The target is a BolA family transcriptional regulator from Pseudomonadota. Its binding site combines a helical surface with neighbouring strands and loops, and the binder is an antibody Fv.

Target sequence: MLEKIKTILTENFNPTHLEVEDDSYRHRNHAGAKEHGGGHYNVIVVSHKFEGLNSLKRHRLVNAALKGDFESNAIHALAIKAHTPDEWSQHNKPLEG

Starting design: VH: QVQLVQSGAEVKKPGSSVKVSCKASGYTFTYYFIHWVRQAPGQGLEWMGWIAPSSGDTQYNEKFKGRVTITADKSTSTAYMELSSLRSEDTAVYYCARDVKSFDYWGQGTTVTVSS VL: DIQMTQSPSSLSASVGDRVTITCKASQNVGSNLAWYQQKPGKAPKSLISSDGTLQSGVPSRFSGSGSGTDFTLTISSLQPEDFATYFCQQDNSDVSTFGQGTKVEIK

Predicted complex (target, then binder):
């Protein structure tokens, strides 16, 4: 499942940075995971395709790309961080205190 | 069939808090965002914020930041909106709405009356 | 915040009339504008989504046009069930805002 998410997000967003983490073990006792059998995933996707889009629209695009996997319950829960490359470089700047 | 069923009407004193629930059914709760919108008597619609139930991420209208908290319980497919430090101008009907490309399904509304 | 100004704030019309409601944004919102209908005591109902799509079950007499800052909702032949209040909504910025509403009344 983790490789499928990476492939779909790569094809849809041509990301400059992509992290996909299977977090199902931390959530193994969560009622949703037990009932549905689907995994929990954390995603960081950085793409020029998010330029000019607010946070809501970025989340919509990511959810739309993975809609089939939500519908099949292969993904039970998905934590999304969607950034532009400029935003990502600013988030990673060291702070001098 | 998609449904959003909200908790019942509330009468509150100024300075108190209210927590309104929104139970979703007929779709995968974590796939779509929930927005909260209010409408004061005889007034227009005012957007309060949204939650992504999958992650718990939220965004609030600055007007309400500090007084509004939006949460979701994935195990019960229920979103919540809590508004604190209530004032008379918070008297309104509060709606939850599912977001696709617009607010395609709305709850029935919860009337909150704030009176001394 | 992006301010949305609807015109007119109210209008009176007869069944069969062509009705036009405008919505003006204080900033360019692209095509990110939706339209809603609300009847008294009811939740709003989506008519036209922010991609310009007419929502399922909404009659074809409803149409939306415009981009940038100027948008129009048109009802080509007003029906008795169309007497309601209509709202536009922008979702271009992170803080979504609605127009103040246009009440369509029986003449």

Every structure and every effect on binding here is computed rather than measured. HC and LC mark the antibody's heavy and light chains, each numbered sequentially, and residues without a prefix belong to the target. Each trial is compared with the parent, the best design so far.

At the start, HC F33, HC H35 and HC W50 gather around L56, while HC D99 and LC D91 form salt bridges to a basic patch made of K57 and R60.

What does HC D99Y do?

Prediction: The modelled interaction gets weaker. The aspartate in CDR-H3 pairs with R60, and the variant has no reliable pose. Tyrosine is bulky and neutral, so losing the charge pair is a likely cause.

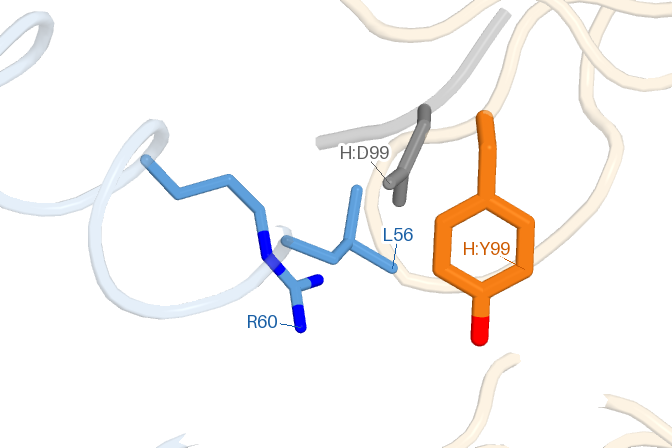
HC D99Y near L56 and R60, with the old side chain gray, the new one orange and target residues blue. In every panel, a dashed line is a polar contact in that particular model; the text follows the consensus of the predictions, so the two can differ.

How does HC W50M fare?

Prediction: It is predicted to impair binding. Tryptophan rests against L56, whereas methionine leaves the binding mode uncertain. A slim, flexible chain may be a poor substitute for a broad ring.

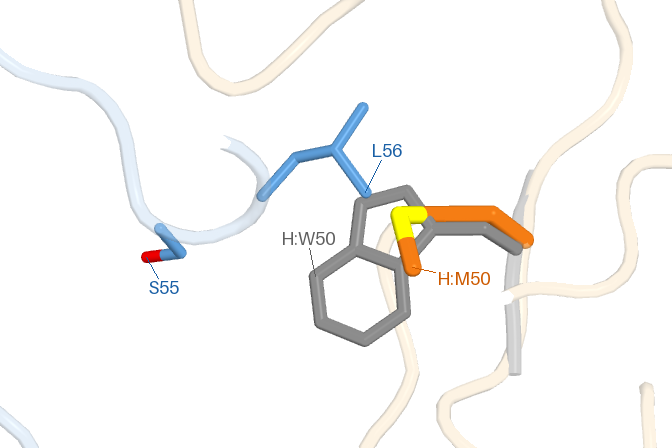
HC W50M overlaid on the parent's pose, with S55 and L56.

What happens with LC N32Y + LC D94Q?

Prediction: The predicted effect is negative. In the parent, LC N32 lies against K57 and LC D94 hydrogen-bonds to the S55 backbone. The variant cannot be placed reliably, and either replacement could be responsible.

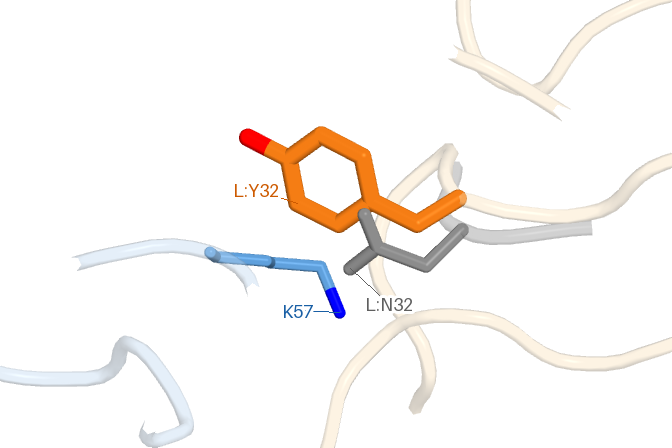
LC N32Y overlaid on the parent's pose, with K57.

What about LC D94S alone?

Prediction: This replacement is predicted to diminish binding. No clear pose emerges, but serine, shorter and uncharged, is probably less able than aspartate to hold the S55 backbone.

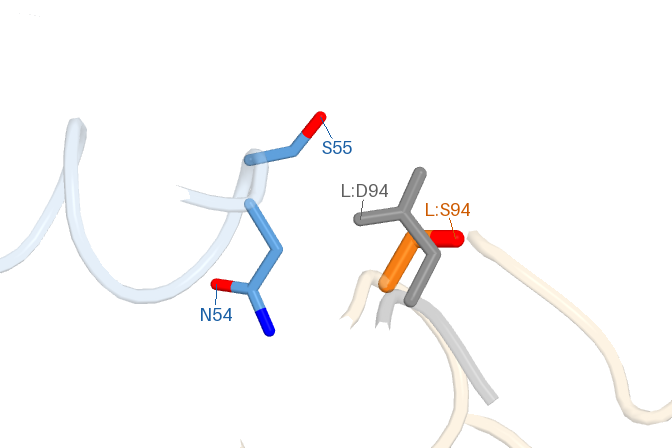
LC D94S overlaid on the parent's pose, with N54 and S55.

What comes of HC S54R + LC S93R?

Prediction: The pair is predicted to impair binding. HC S54 only grazes A77 and L78, while the LC S93 backbone hydrogen-bonds to N54. The new pose is uncertain. Long, positive side chains may suit this basic site poorly, though their effects cannot be separated.

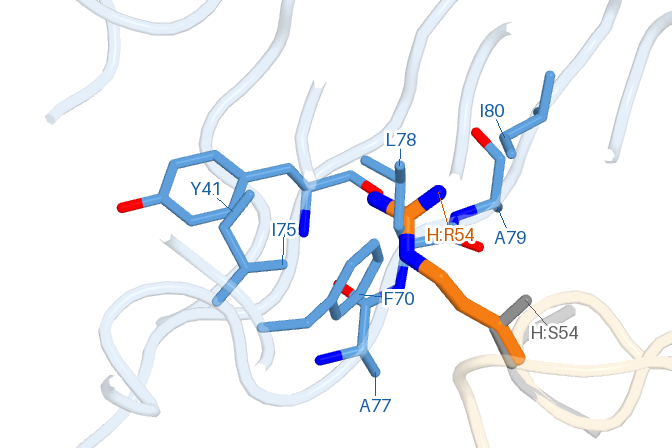
HC S54R overlaid on the parent's pose, with target residues including F70, A77 and L78.

How does LC N92H compare?

Prediction: It is predicted to improve binding and becomes the parent. The local contacts do not explain why, since a backbone hydrogen bond to N54 gives way to a faint touch. Elsewhere, HC D57 gains a hydrogen bond to H59, so the benefit may be indirect.

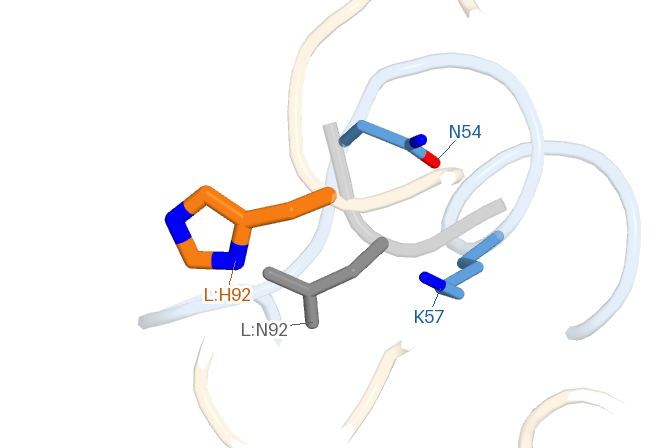
LC N92H beside N54 and K57.

What is the effect of HC D57T + LC D91M?

Prediction: The modelled interaction gets much weaker. In the parent, HC D57 hydrogen-bonds to H59 and the I80 backbone. LC D91 forms a salt bridge with K57 and uses its backbone to bond with N54 and K57. The variant has no dependable pose. Losing the salt bridge is a plausible cause, but this trial isolates neither replacement.

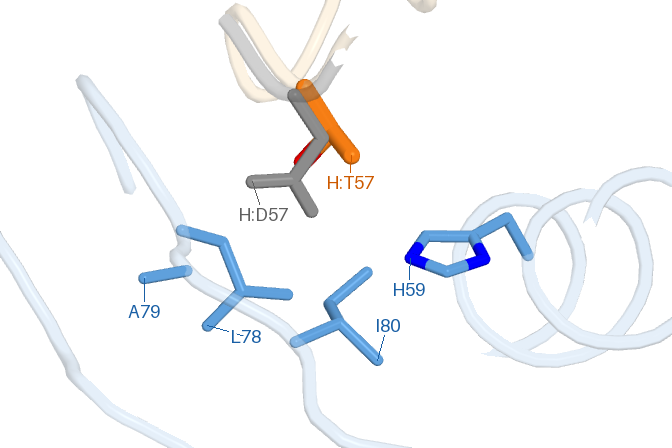
HC D57T with H59, L78, A79 and I80.

What does HC Y31H change?

Prediction: Its predicted effect is negative. Tyrosine lies against K67 and E71 and hydrogen-bonds to the latter. Histidine instead meets F70 and bonds to the backbone of I75 and H76. Meanwhile, HC F33 loses contact with N63, and HC D57 loses its bonds to H59 and I80. The new contacts apparently do not repay these losses.

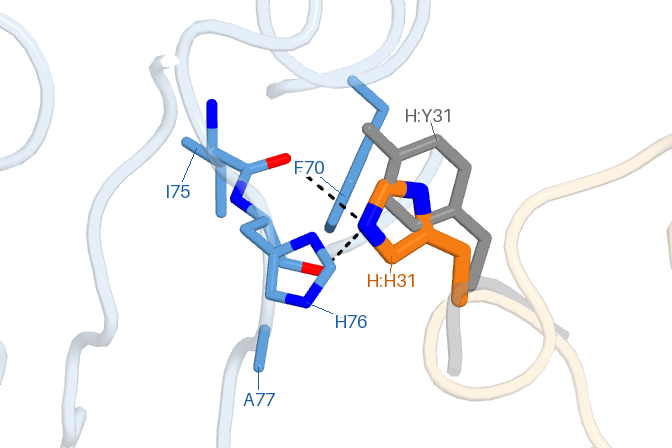
HC Y31H with F70, I75, H76 and A77, the parent overlaid on the new pose.

And HC W50F?

Prediction: Phenylalanine is predicted to diminish binding. In this parent, tryptophan covers both L56 and H59, and the smaller ring yields no trustworthy pose. Together with the methionine result, this suggests that the breadth of tryptophan matters beyond being hydrophobic or aromatic.

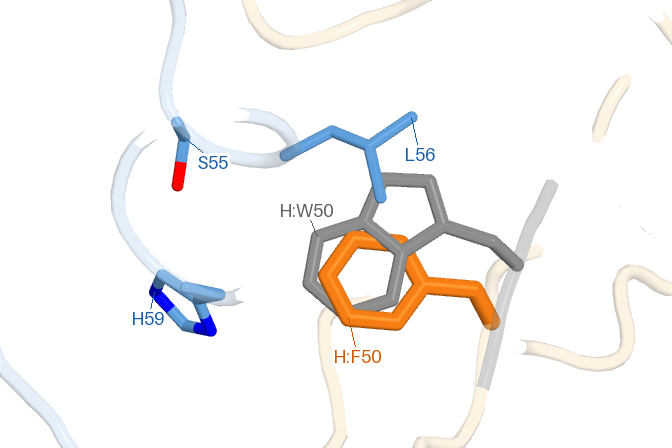
HC W50F beside S55, L56 and H59.

How does HC D99S turn out?

Prediction: The predicted effect is strongly negative. Serine cannot reproduce the salt bridge to R60, and the antibody's placement becomes uncertain. Both a small and a large neutral residue fall short here, which points to charge as the requirement.

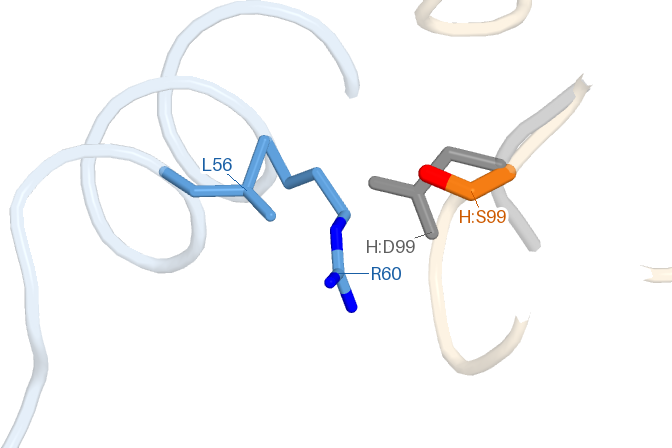
HC D99S overlaid on the parent's pose, with L56 and R60.

What happens with HC D57N + HC V100L?

Prediction: The pair is predicted to boost binding greatly, and both replacements carry forward. HC N57 gives up the hydrogen bond to H59, but rests against H59 and I80 and bonds to the backbone of L78 as well as I80. The HC L100 backbone hydrogen-bonds to R60, where valine has no consistent target contact. Either change, or both, could supply the gain.

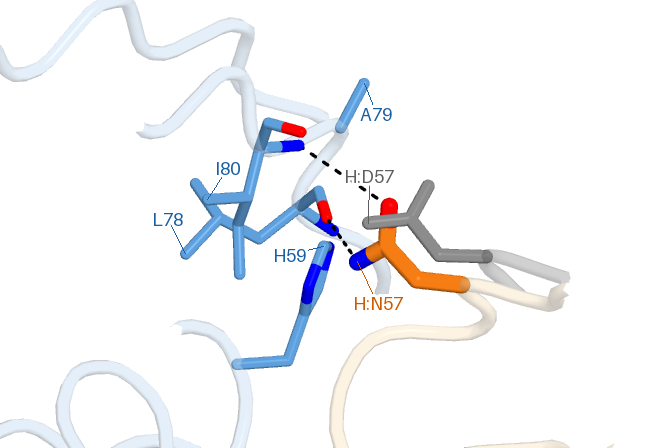
HC D57N with H59, L78, A79 and I80.

What does LC H92K do?

Prediction: Modelled binding is essentially unchanged, and the parent keeps histidine. Histidine skims N54, and lysine skims G52 and N54, so neither side chain seems to contribute much directly. LC D91 gains packing against K57, while HC N57 loses its bond to the I80 backbone.

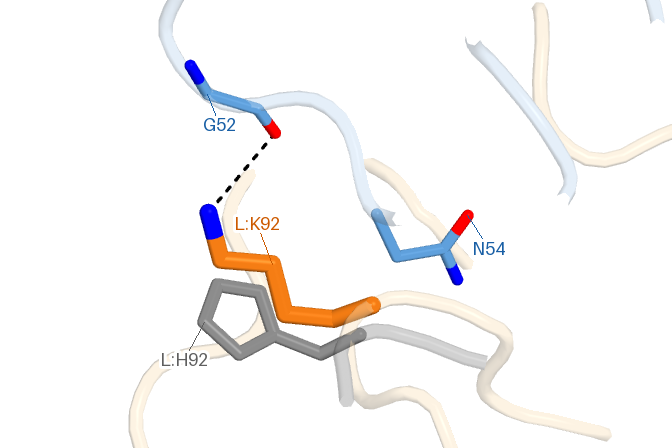
LC H92K near G52 and N54.

How does LC N32W fare?

Prediction: It is predicted to impair binding severely. Asparagine hydrogen-bonds to K57, whereas tryptophan only leans on it. The pose shifts, perhaps to accommodate the ring, and HC N57 loses its I80 backbone bond. A salt bridge gained between LC D91 and R60 evidently does not compensate.

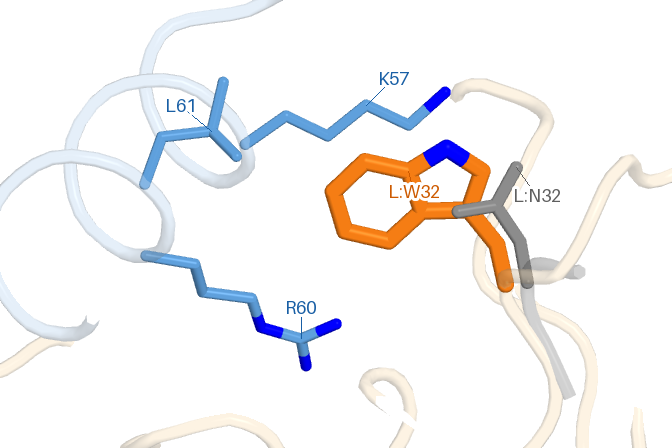
LC N32W with K57, R60 and L61, the parent overlaid on the new pose.

What about HC K101Q?

Prediction: The predicted effect is neutral, so the parent stays. Both side chains sit at the fringe of R60. LC D91 gains a salt bridge to R60 while HC N57 loses its I80 backbone bond, changes that may offset each other.

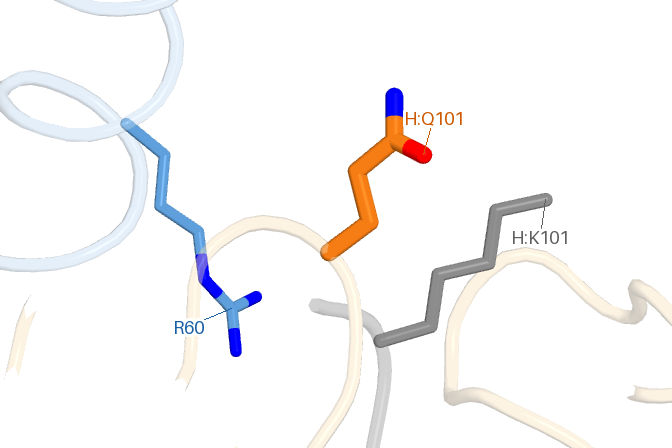
HC K101Q near R60.

What comes of LC S93D?

Prediction: The modelled interaction gets far weaker. The backbone bond to N54 survives, and LC D91 gains a salt bridge to R60. However, the antibody moves, HC W50 loses contact with H59, and HC N57 loses its I80 backbone bond. Extra negative charge therefore seems no sure benefit, even at a basic site.

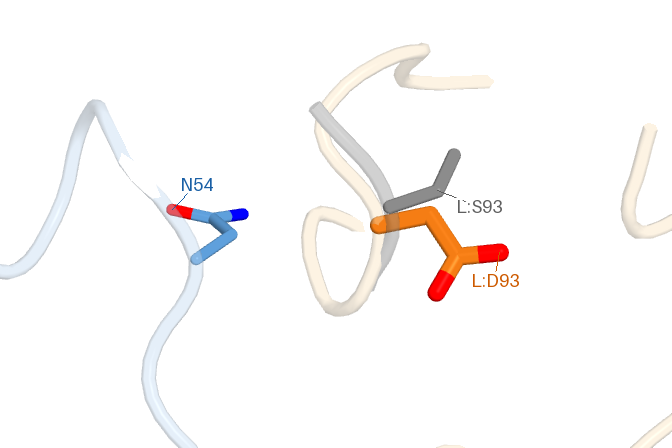
LC S93D beside N54.

What is the effect of HC N57T?

Prediction: The modelled interaction gets stronger, making this the new parent. Threonine only brushes H59 and gives up asparagine's bonds to the L78 and I80 backbone. Nearby, HC S54 loses contact with F70 but bonds to the L78 backbone, and HC S55 settles against A79. LC N32 also gains packing against K57. The shorter side chain may let CDR-H2 sit better along the target strand. Threonine's success also casts suspicion on LC D91M in the earlier pair, although the parent differs.

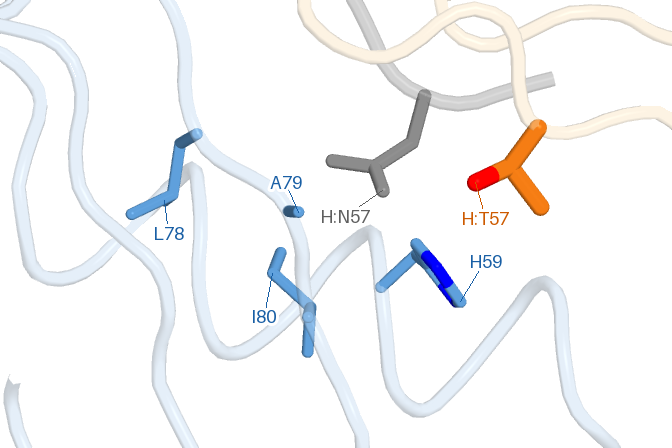
HC N57T with H59, L78, A79 and I80.

How does LC S93Y compare?

Prediction: It is predicted to diminish binding sharply. The serine backbone bonds to N54, and tyrosine leaves no reliable pose. Alongside the aspartate result and the less conclusive arginine pair, this suggests a preference for a small, neutral residue.

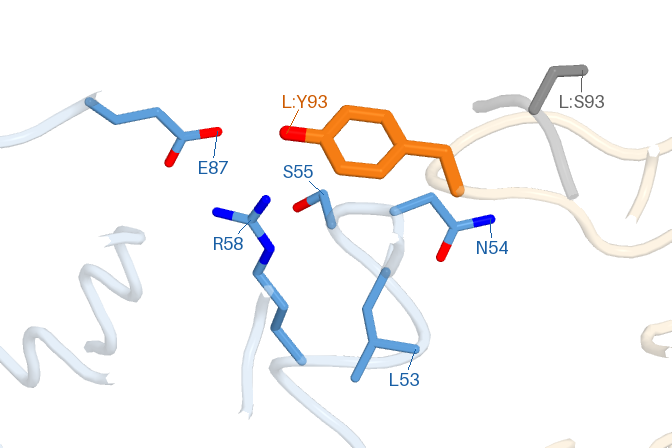
LC S93Y overlaid on the parent's pose, with target residues including N54, S55 and R58.

The best design carries HC D57T + HC V100L + LC N92H. It is predicted to bind far better than the starting design, and its interface is modelled with confidence.

Final design: VH: QVQLVQSGAEVKKPGSSVKVSCKASGYTFTYYFIHWVRQAPGQGLEWMGWIAPSSGTTQYNEKFKGRVTITADKSTSTAYMELSSLRSEDTAVYYCARDLKSFDYWGQGTTVTVSS VL: DIQMTQSPSSLSASVGDRVTITCKASQNVGSNLAWYQQKPGKAPKSLISSDGTLQSGVPSRFSGSGSGTDFTLTISSLQPEDFATYFCQQDHSDVSTFGQGTKVEIK

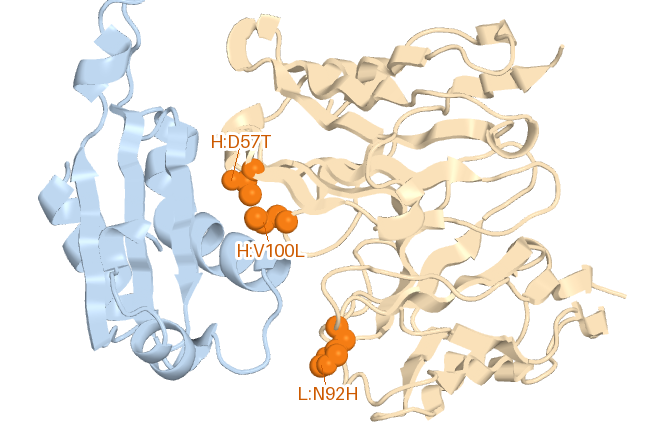
The final complex, with the target pale blue, the binder pale orange and side chains that differ from the start as orange spheres.

Against this target, the predictions favor aromatic packing beside precisely placed acids. Tryptophan at HC 50 joins HC F33 and HC H35 around L56, while tyrosine at HC 31 lies along the helical surface from N63 to F70. Aspartate at HC 99 pairs with R60, and LC D91 pairs with K57 and R60, though its role is never tested alone.

Around this core, they favor compact polar residues: asparagine at LC 32 for K57, serine at LC 93 and aspartate at LC 94 for N54 and S55, and threonine at HC 57 beside the serines that meet the strand. Histidine and lysine serve about equally at LC 92, and leucine at HC 100 is supported only as part of a pair. The changes to avoid are neutralizing HC D99 or LC D94, shrinking HC W50 or HC Y31, putting a large ring at LC 32, and adding bulk or charge at LC 93.